Interviewer: What surface does this antibody Fv cover?

Designer: A patch of helix, strands and loops on an IraD/Gp25-like domain-containing protein from Trinickia. Nothing here is measured; structures and binding effects all come from a model.

Interviewer: The target's sequence is: MLVDNDFLGRGWSFPIGLSTSGRLRWSTGEEKIRQSILIILRTVPGERVLMPTFGCRLGELVFAPDSNATRALAQAYVNEALRLWEPRIEPPAVTVDVDPKAPNVLQIAIDYVVRTTNRAGNLVYPFYLK

The starting design is: VH: QVQLVQSGAEVKKPGESVKVSCKASGYDETSPLIHWVRQAPGQGLEWMGWINLNRGNTQYNEKFKGRVTITADKSTSTAYMELSSLRSEDTAVYYCARGANVLDYWGQGTTVTVSS VL: DIQMTQSPSSLSASVGDRVTITCKASQNIERYLAWYQQKPGKAPKLLISSAKDLQSGVPSRFSGSGSGTDFTLTISSLQPEDFATYFCQQRVTQFSTFGQGTKVEIK

Backbone model:
Amino acid sequence: MLVDNDFLGRGWSFPIGLSTSGRLRWSTGEEKIRQSILIILRTVPGERVLMPTFGCRLGELVFAPDSNATRALAQAYVNEALRLWEPRIEPPAVTVDVDPKAPNVLQIAIDYVVRTTNRAGNLVYPFYLK
Amino acid sequence: QVQLVQSGAEVKKPGESVKVSCKASGYDETSPLIHWVRQAPGQGLEWMGWINLNRGNTQYNEKFKGRVTITADKSTSTAYMELSSLRSEDTAVYYCARGANVLDYWGQGTTVTVSS
Amino acid sequence: DIQMTQSPSSLSASVGDRVTITCKASQNIERYLAWYQQKPGKAPKLLISSAKDLQSGVPSRFSGSGSGTDFTLTISSLQPEDFATYFCQQRVTQFSTFGQGTKVEIK
């Protein structure tokens, strides 16, 4: 799996968290939640024969221009997908930013709380526009 | 114990700006969101936006976009809300509050009076 | 965006009365509704999260019910300290919204 603790937890989703905390440690359950979020966001609805509604509608935006409307849709689609498919978190706070130096990439920041532990988690998911 | 302490009351004239601070203590890696909520005299609560103190990303109520700017200083665990082009209708108590979905800790409120 | 409508906007009641306040969401917010109490000159206080979950230290005469779009806050036997304004609130999206409030006044 390309998604592991060192790659996504430190260098990708927590550049600020690692610089201020350095102590973020995922339990096995919390790492499974992070992996689940990534799988949900990468899966296009219809890709899973036995679960045709599973996934996230982000793929509908792949040819969209970088606009406030596109960012609002990305935000809504991510929120919807995680509410439907990741029940172990409270409804996440989702924001979408674009680095002016990489205008074809939506940086999707996801801040969430794990229901059973009340602990915060977060990650940044890059979504590439064509 | 989480505690939110806000800056003191402000009196402003129309057209000016106000910047209210909210210092969070007891904050660590739990919910990093600080919300701003205002309440005009005799009125209900109006959500203005939030900031993630750790990341600096924000979300705004569309009503206030263009006039409100929420910022943070991570080194002091302080959030700021700046409202520009003030009008008499902006007279209100401004609260900061902490939480993800629910707001379980609230600042004491900062009264902002806008009068000519 | 999701709008929250409270009923009634105000009510008068006596100590000991059963008080019911409703909150209606413009969209399905599942169970993600909170209730707050606010006394004059004070910040709001969280009473109930997730529609039904009473916060620590909140008296058991307060209860919440509902899911989806229709929610109710009930005070089973009103006490003098319960005269206040009550707000519902949701944040199932990036945007938080409050109901307009329900003022509970002494008769």
């Amino acid at each position: 799996m390309l998604v592991d603790n060192d790659f996504l937890g430190r260098g990708w989703s927590f550049p600020i968290g690692l610089s201020t905390s350095g102590r973020l440690r995922w339990s096995t359950g919390e790492e499974k939640i992070r992996q689940s979020i990534l799988i949900i966001l990468r899966t296009v609805p219809g890709e899973r024969v036995l679960m045709p509604t599973f996934g996230c509608r982000l793929g509908e935006l792949v040819f969209a221009p970088d606009s406030n409307a596109t960012r609002a849709l990305a935000q809504a689609y991510v929120n919807e997908a995680l509410r439907l498919w990741e029940p172990r978190i409270e409804p996440p706070a989702v924001t979408v930013d674009v680095d002016p130096k990489a205008p074809n990439v939506l940086q999707i920041a996801i801040d969430y709380v794990v229901r059973t532990t009340n602990r915060a988690g977060n990650l940044v998911y890059p979504f590439y526009l064509k | 114990q989480v505690q939110l302490v806000q800056s003191g009351a402000e009196v402003k004239k129309p057209g000016e700006s106000v910047k209210v601070s909210c210092k969070a203590s007891g904050y660590d890696e739990t919910s990093p969101l600080i919300h701003w909520v205002r309440q005009a005299p005799g009125q209900g609560l109006e959500w203005m936006g939030w900031i993630n103190l750790n990341r600096g990303n924000t979300q705004y109520n569309e009503k206030f976009k263009g006039r409100v700017t929420i910022t943070a200083d991570k080194s002091t665990s302080t959030a700021y809300m700046e409202l520009s082009s003030l009008r008499s209708e902006d007279t209100a108590v401004y609260y900061c509050a902490r939480g993800a979905n629910v707001l379980d800790y609230w600042g004491q409120g900062t009264t902002v009076t806008v009068s000519s | 965006d999701i709008q929250m409508t409270q009923s009634p906007s105000s009510l008068s009641a006596s100590v000991g009365d059963r008080v019911t306040i409703t909150c209606k969401a413009s969209q399905n917010i599942e169970r993600y509704l909170a209730w707050y109490q606010q006394k004059p000159g004070k910040a709001p206080k969280l009473l109930i999260s997730s529609a039904k979950d009473l916060q620590s230290g909140v008296p058991s005469r307060f209860s919440g019910s509902g899911s989806g779009t229709d929610f109710t806050l009930t005070i089973s036997s009103l006490q003098p300290e319960d005269f206040a304004t009550y707000f519902c609130q949701q944040r199932v999206t990036q945007f938080s919204t409050f109901g307009q409030g329900t003022k509970v006044e002494i008769k």

Designer: Numbering is sequential along each chain. Binder residues carry VH or VL; the rest are the target's.

Interviewer: The first step is VL Asp53 to Thr, at a CDR-L2 position without steady target contact. Might it make a weaker binder?

Designer: Yes, far weaker by prediction. The model finds no convincing pose, which the contacts don't explain.

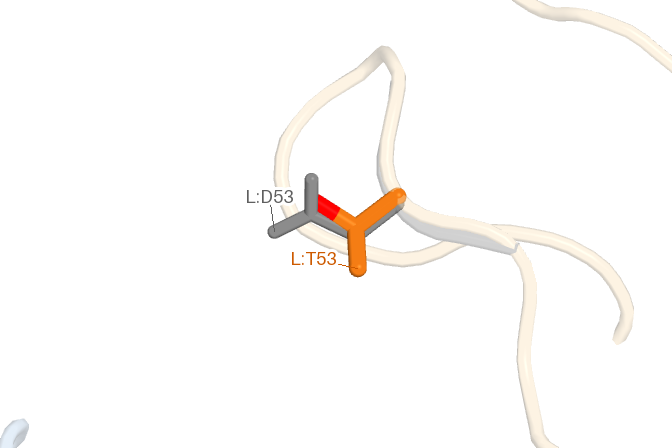
VL Asp53 to Thr on the baseline pose, with the old side chain gray, the new one orange and no target residue (blue elsewhere) close enough to draw. The close-ups each come from a single predicted structure, whose polar contacts are dashed; the description keeps to bonds found in a majority of the models.

Interviewer: VL Tyr32, in CDR-L1, rests against Pro91. Would VL Tyr32 to Val bind more weakly or more strongly?

Designer: Far more weakly, the model suggests, with no reliable pose. Aromatic rings stack well against proline, and valine is probably too short to substitute.

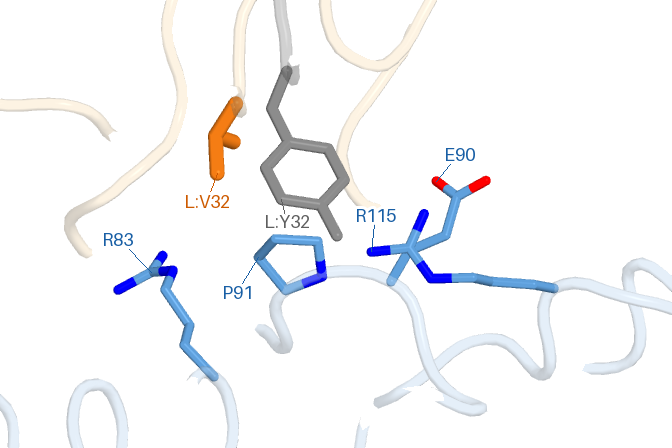
VL Tyr32 to Val, with Arg83, Glu90, Pro91 and Arg115.

Interviewer: Does VL Tyr32 to Trp, at that same Pro91 contact, improve binding?

Designer: Yes, it is predicted to. Tryptophan covers Glu90 and Arg115 as well as Pro91. Its broader ring seems to outweigh the loss of VH Arg55's salt bridge to Asp111. This becomes the baseline.

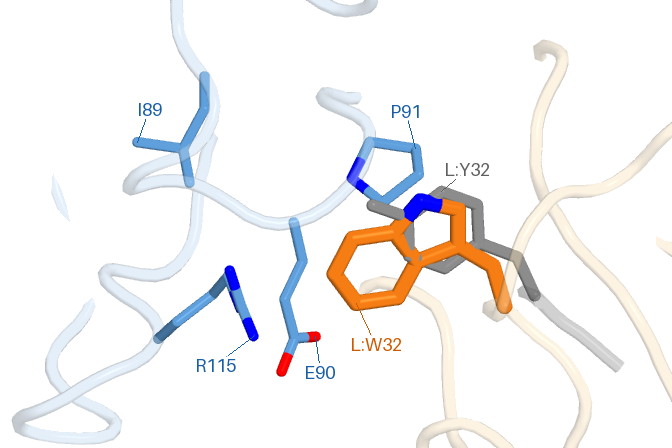
VL Tyr32 to Trp, with Ile89, Glu90, Pro91 and Arg115.

Interviewer: VL Glu30, in CDR-L1, forms a salt bridge with Arg83 on the helix. After VL Glu30 to Gly, is binding more or less avid?

Designer: Much less avid, as modelled. Glycine makes no lasting contact, VL Arg91 leaves Ala93, and VL Val92 loses its backbone hydrogen bond to Asn79. The charge pair probably anchors the neighbouring contacts.

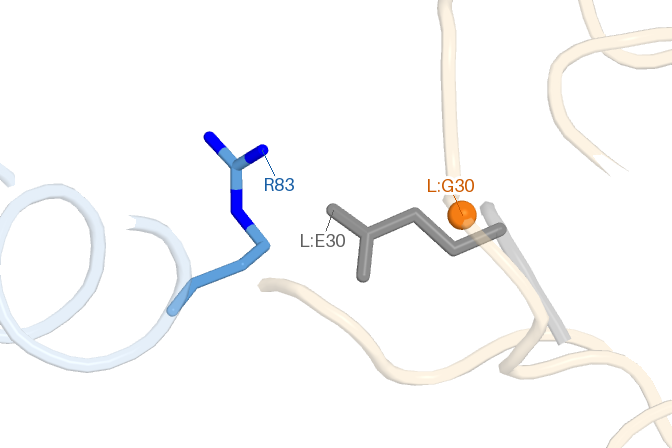
VL Glu30 to Gly, with Arg83.

Interviewer: VL Arg91, in CDR-L3, hydrogen-bonds to the backbone of Pro91 and Pro92 and lies against Ala93. Does VL Arg91 to Val sacrifice strength?

Designer: Yes, predicted strength falls. Valine only grazes Pro91, VL Trp32 loses Glu90 and Arg115, and VL Val92's bond to Asn79 goes. Gains elsewhere, including a salt bridge from VL Asp53 to Arg115, don't compensate. Valine may leave too much space unfilled.

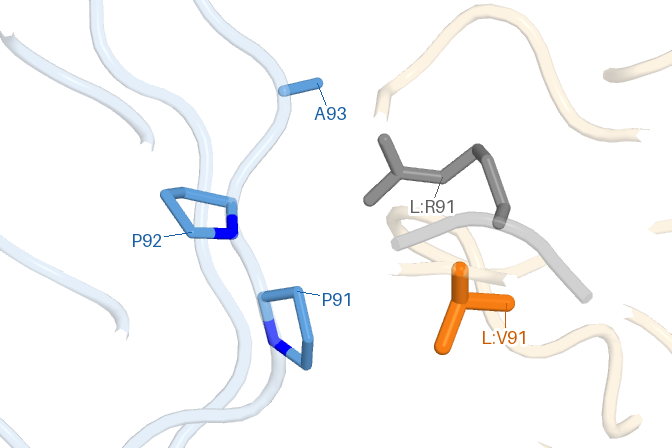
VL Arg91 to Val, with Pro91, Pro92 and Ala93.

Interviewer: VH Asn101, in CDR-H3, sits against Glu90 and hydrogen-bonds to it. Rate VH Asn101 to Arg: helps, hurts or neutral?

Designer: It hurts badly in the prediction, leaving no trustworthy pose. Arginine complements glutamate's charge, but may be too long for this spot.

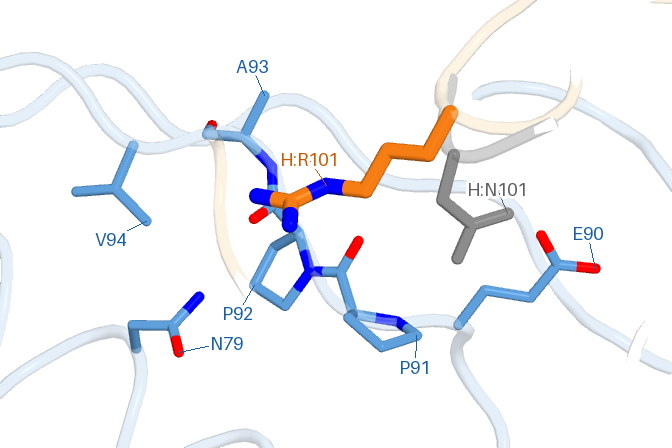
VH Asn101 to Arg on the baseline pose, with Asn79, Glu90, Pro91 and Ala93.

Interviewer: Its neighbour VH Ala100 just brushes Val113. Might VH Ala100 to Leu weaken binding?

Designer: No, it is predicted to strengthen it. Leucine settles against the strand at Asp111, Tyr112 and Val113, probably burying surface that alanine leaves open. VH Arg55 regains its salt bridge and VL Asn28 gains a backbone hydrogen bond to Arg83, though VL Arg91 leaves Ala93. Leucine joins the baseline.

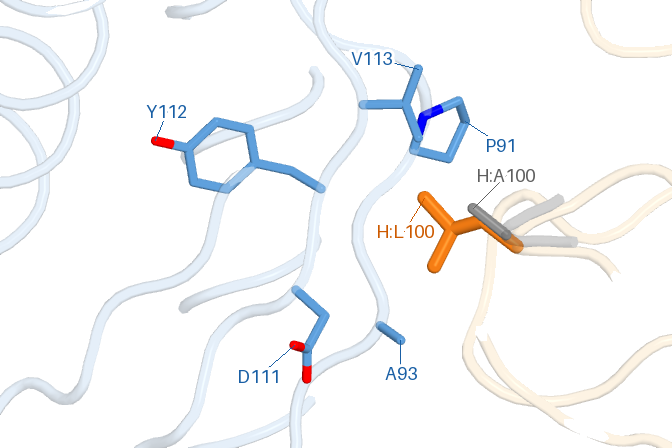
VH Ala100 to Leu, with Asp111, Tyr112 and Val113.

Interviewer: VL Gln94, in CDR-L3, touches Gln75, Ala93 and Val94, and hydrogen-bonds to Val94's backbone. Would VL Gln94 to Leu be weaker or stronger?

Designer: Much weaker, most likely, and the model cannot place it confidently. Leucine is similar in size but lacks the amide that the exposed backbone seems to need.

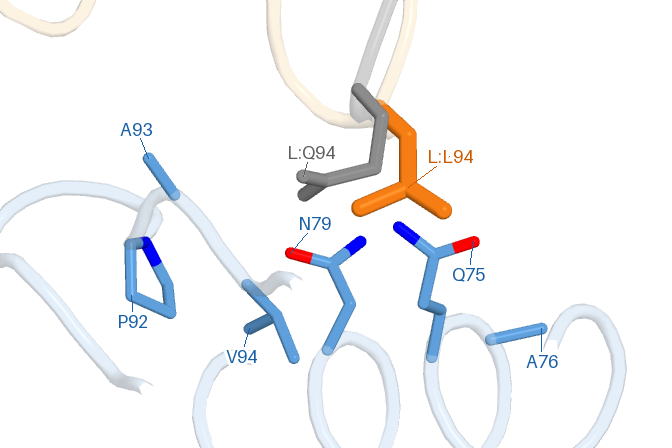
VL Gln94 to Leu, with Gln75, Asn79, Ala93 and Val94.

Interviewer: VL Trp32 spans Glu90, Pro91 and Arg115. Does VL Trp32 to Val improve binding?

Designer: No, predicted binding is far worse, again without a dependable pose. Even with VH Leu100 present, this position appears to need a ring.

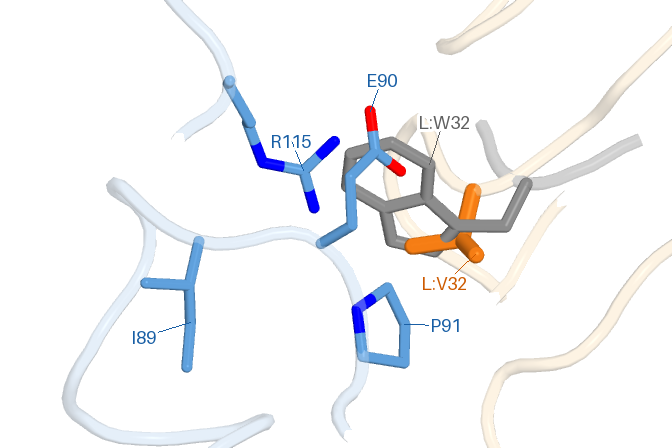
VL Trp32 to Val, with Glu90, Pro91 and Arg115.

Interviewer: VH Asp104, in CDR-H3, has no stable target contact. After VH Asp104 to Glu, is binding more or less avid?

Designer: Neither; computed binding looks unchanged. Glutamate keeps the charge and also stays clear of the target. The baseline stands.

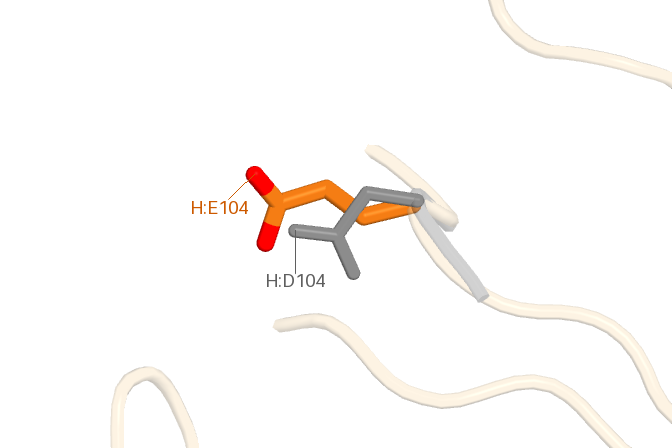
VH Asp104 to Glu, with no target residue near enough to draw.

Interviewer: VH Glu29, in CDR-H1, also lacks a lasting contact. Does VH Glu29 to Asp sacrifice strength?

Designer: No, predicted strength is preserved. Aspartate merely skims Ala120, presumably too lightly to matter, and isn't kept.

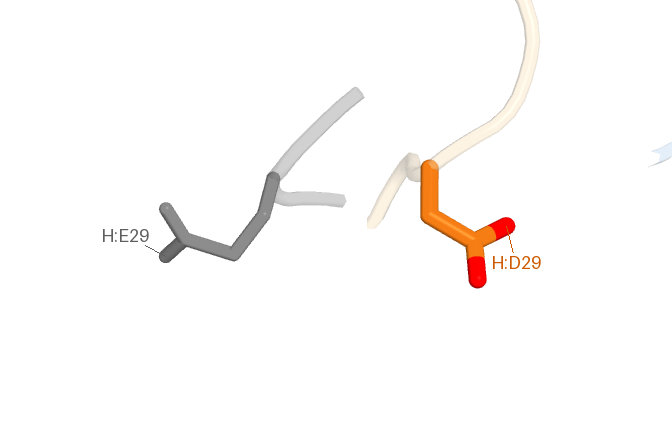
VH Glu29 to Asp, with the old binder laid onto the new pose and no target residue within drawing range.

Interviewer: Next door, VH Thr30 grazes Ala120. How does VH Thr30 to Ser rate?

Designer: Neutral, in the model. Serine brushes Val113, Asn118 and Ala120, while VL Asn28 loses its bond to Arg83. The methyl group seems dispensable, but the baseline keeps threonine.

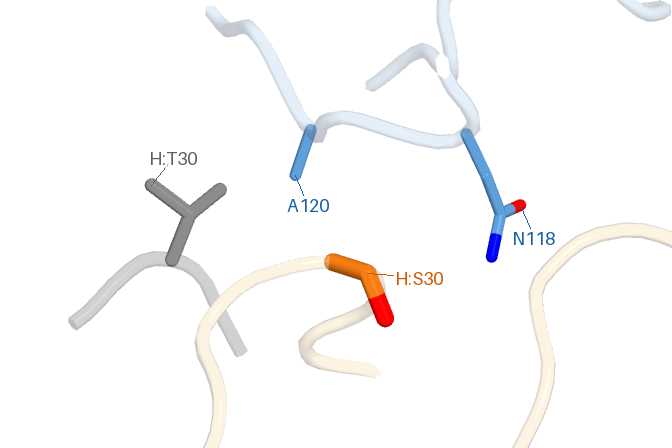
VH Thr30 to Ser, with the old binder laid onto the new pose, beside Asn118 and Ala120.

Interviewer: VH Arg55, in CDR-H2, lies on Ala109, forms a salt bridge with Asp111 and hydrogen-bonds to Asn122. Might VH Arg55 to Phe make a weaker binder?

Designer: Yes, a far weaker one is predicted. Phenylalanine holds no steady contact, probably because its ring offers neither charge nor hydrogen bonds to these polar partners.

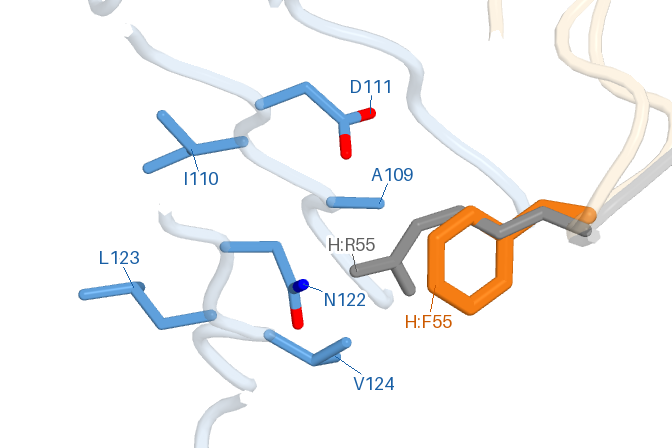
VH Arg55 to Phe, with Ala109, Asp111 and Asn122.

Interviewer: VH Leu100 covers Asp111, Tyr112 and Val113. Would VH Leu100 to Ile be weaker or stronger?

Designer: Stronger, the model expects. Isoleucine touches the same residues, VL Gln94 gains a hydrogen bond to Asn79, and VL Asn28 loses its bond to Arg83. Branching nearer the backbone may fit better, though the contacts don't settle that. This is the new baseline.

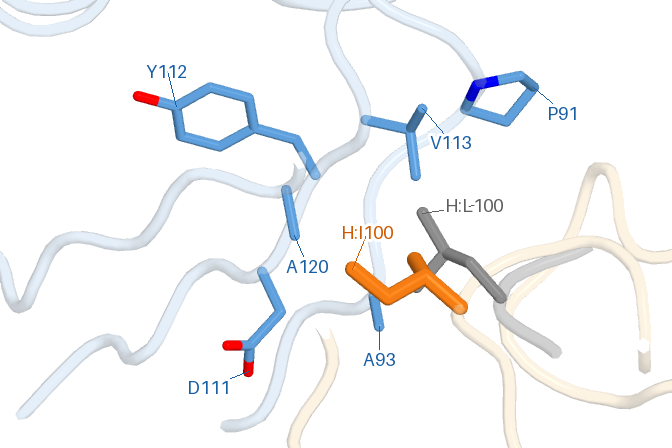
VH Leu100 to Ile, with Asp111, Tyr112 and Val113.

Interviewer: VL Arg91 bonds to the Pro91 and Pro92 backbone and is back against Ala93. Does VL Arg91 to Tyr improve binding?

Designer: No, it is roughly neutral by prediction, and isn't kept. Tyrosine only skims Glu90 and Pro91, and VH Asn101 stops packing against Pro91. Since valine does worse on an earlier baseline, bulk may matter more than those hydrogen bonds.

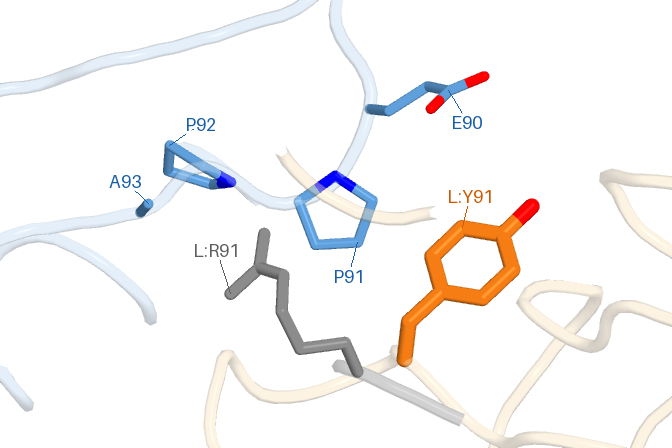
VL Arg91 to Tyr, with Glu90, Pro91, Pro92 and Ala93.

Interviewer: VH Arg55 still lies on Ala109 and pairs with Asp111. After VH Arg55 to Gln, is binding more or less avid?

Designer: Less avid, the model suggests. Glutamine makes only glancing contact with Ala109 and Val124. The drop is milder than with phenylalanine, so polarity may help, but arginine's charge and reach seem to suit best.

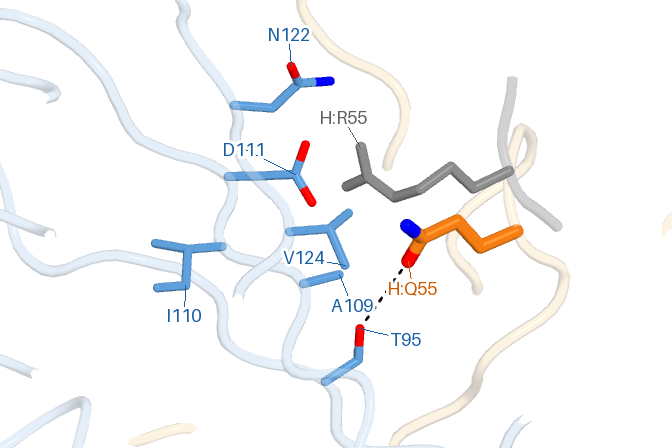
VH Arg55 to Gln, with Ala109, Asp111 and Val124.

Interviewer: Which design comes out best?

Designer: The one carrying the substitutions VL Tyr32 to Trp and VH Ala100 to Ile. It is predicted to bind far better than the start, with moderate confidence in the interface. Its sequence is: VH: QVQLVQSGAEVKKPGESVKVSCKASGYDETSPLIHWVRQAPGQGLEWMGWINLNRGNTQYNEKFKGRVTITADKSTSTAYMELSSLRSEDTAVYYCARGINVLDYWGQGTTVTVSS VL: DIQMTQSPSSLSASVGDRVTITCKASQNIERWLAWYQQKPGKAPKLLISSAKDLQSGVPSRFSGSGSGTDFTLTISSLQPEDFATYFCQQRVTQFSTFGQGTKVEIK

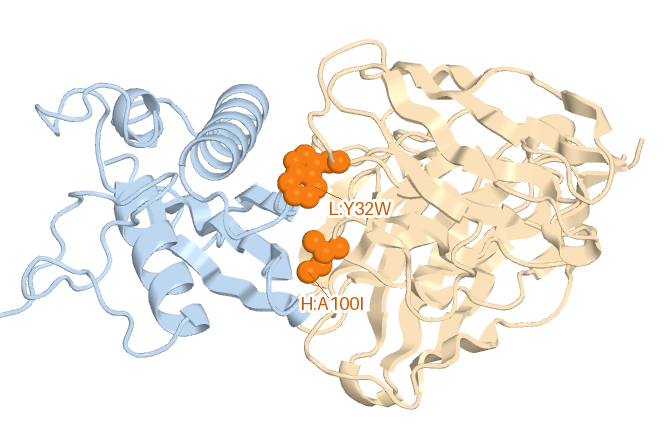
The final complex, target pale blue and binder pale orange, with side chains that differ from the start as orange spheres.

Interviewer: What does this target want from a binder?

Designer: The predictions favor a broad aromatic at VL position 32 over the Pro91 loop, and a branched hydrophobic residue, preferably isoleucine, at VH position 100 against the Val113 strand. Around them, they favor VL Glu30 facing Arg83, VH Arg55 facing Asp111, VL Gln94's amide at the Val94 backbone, compact VH Asn101 beside Glu90, and a large side chain at VL position 91.

They disfavor valine at VL positions 32 and 91, removing those charged or polar partners, arginine at VH position 101 and, for unclear reasons, threonine at VL position 53. Conservative substitutions at VH positions 29, 30 and 104 make little predicted difference.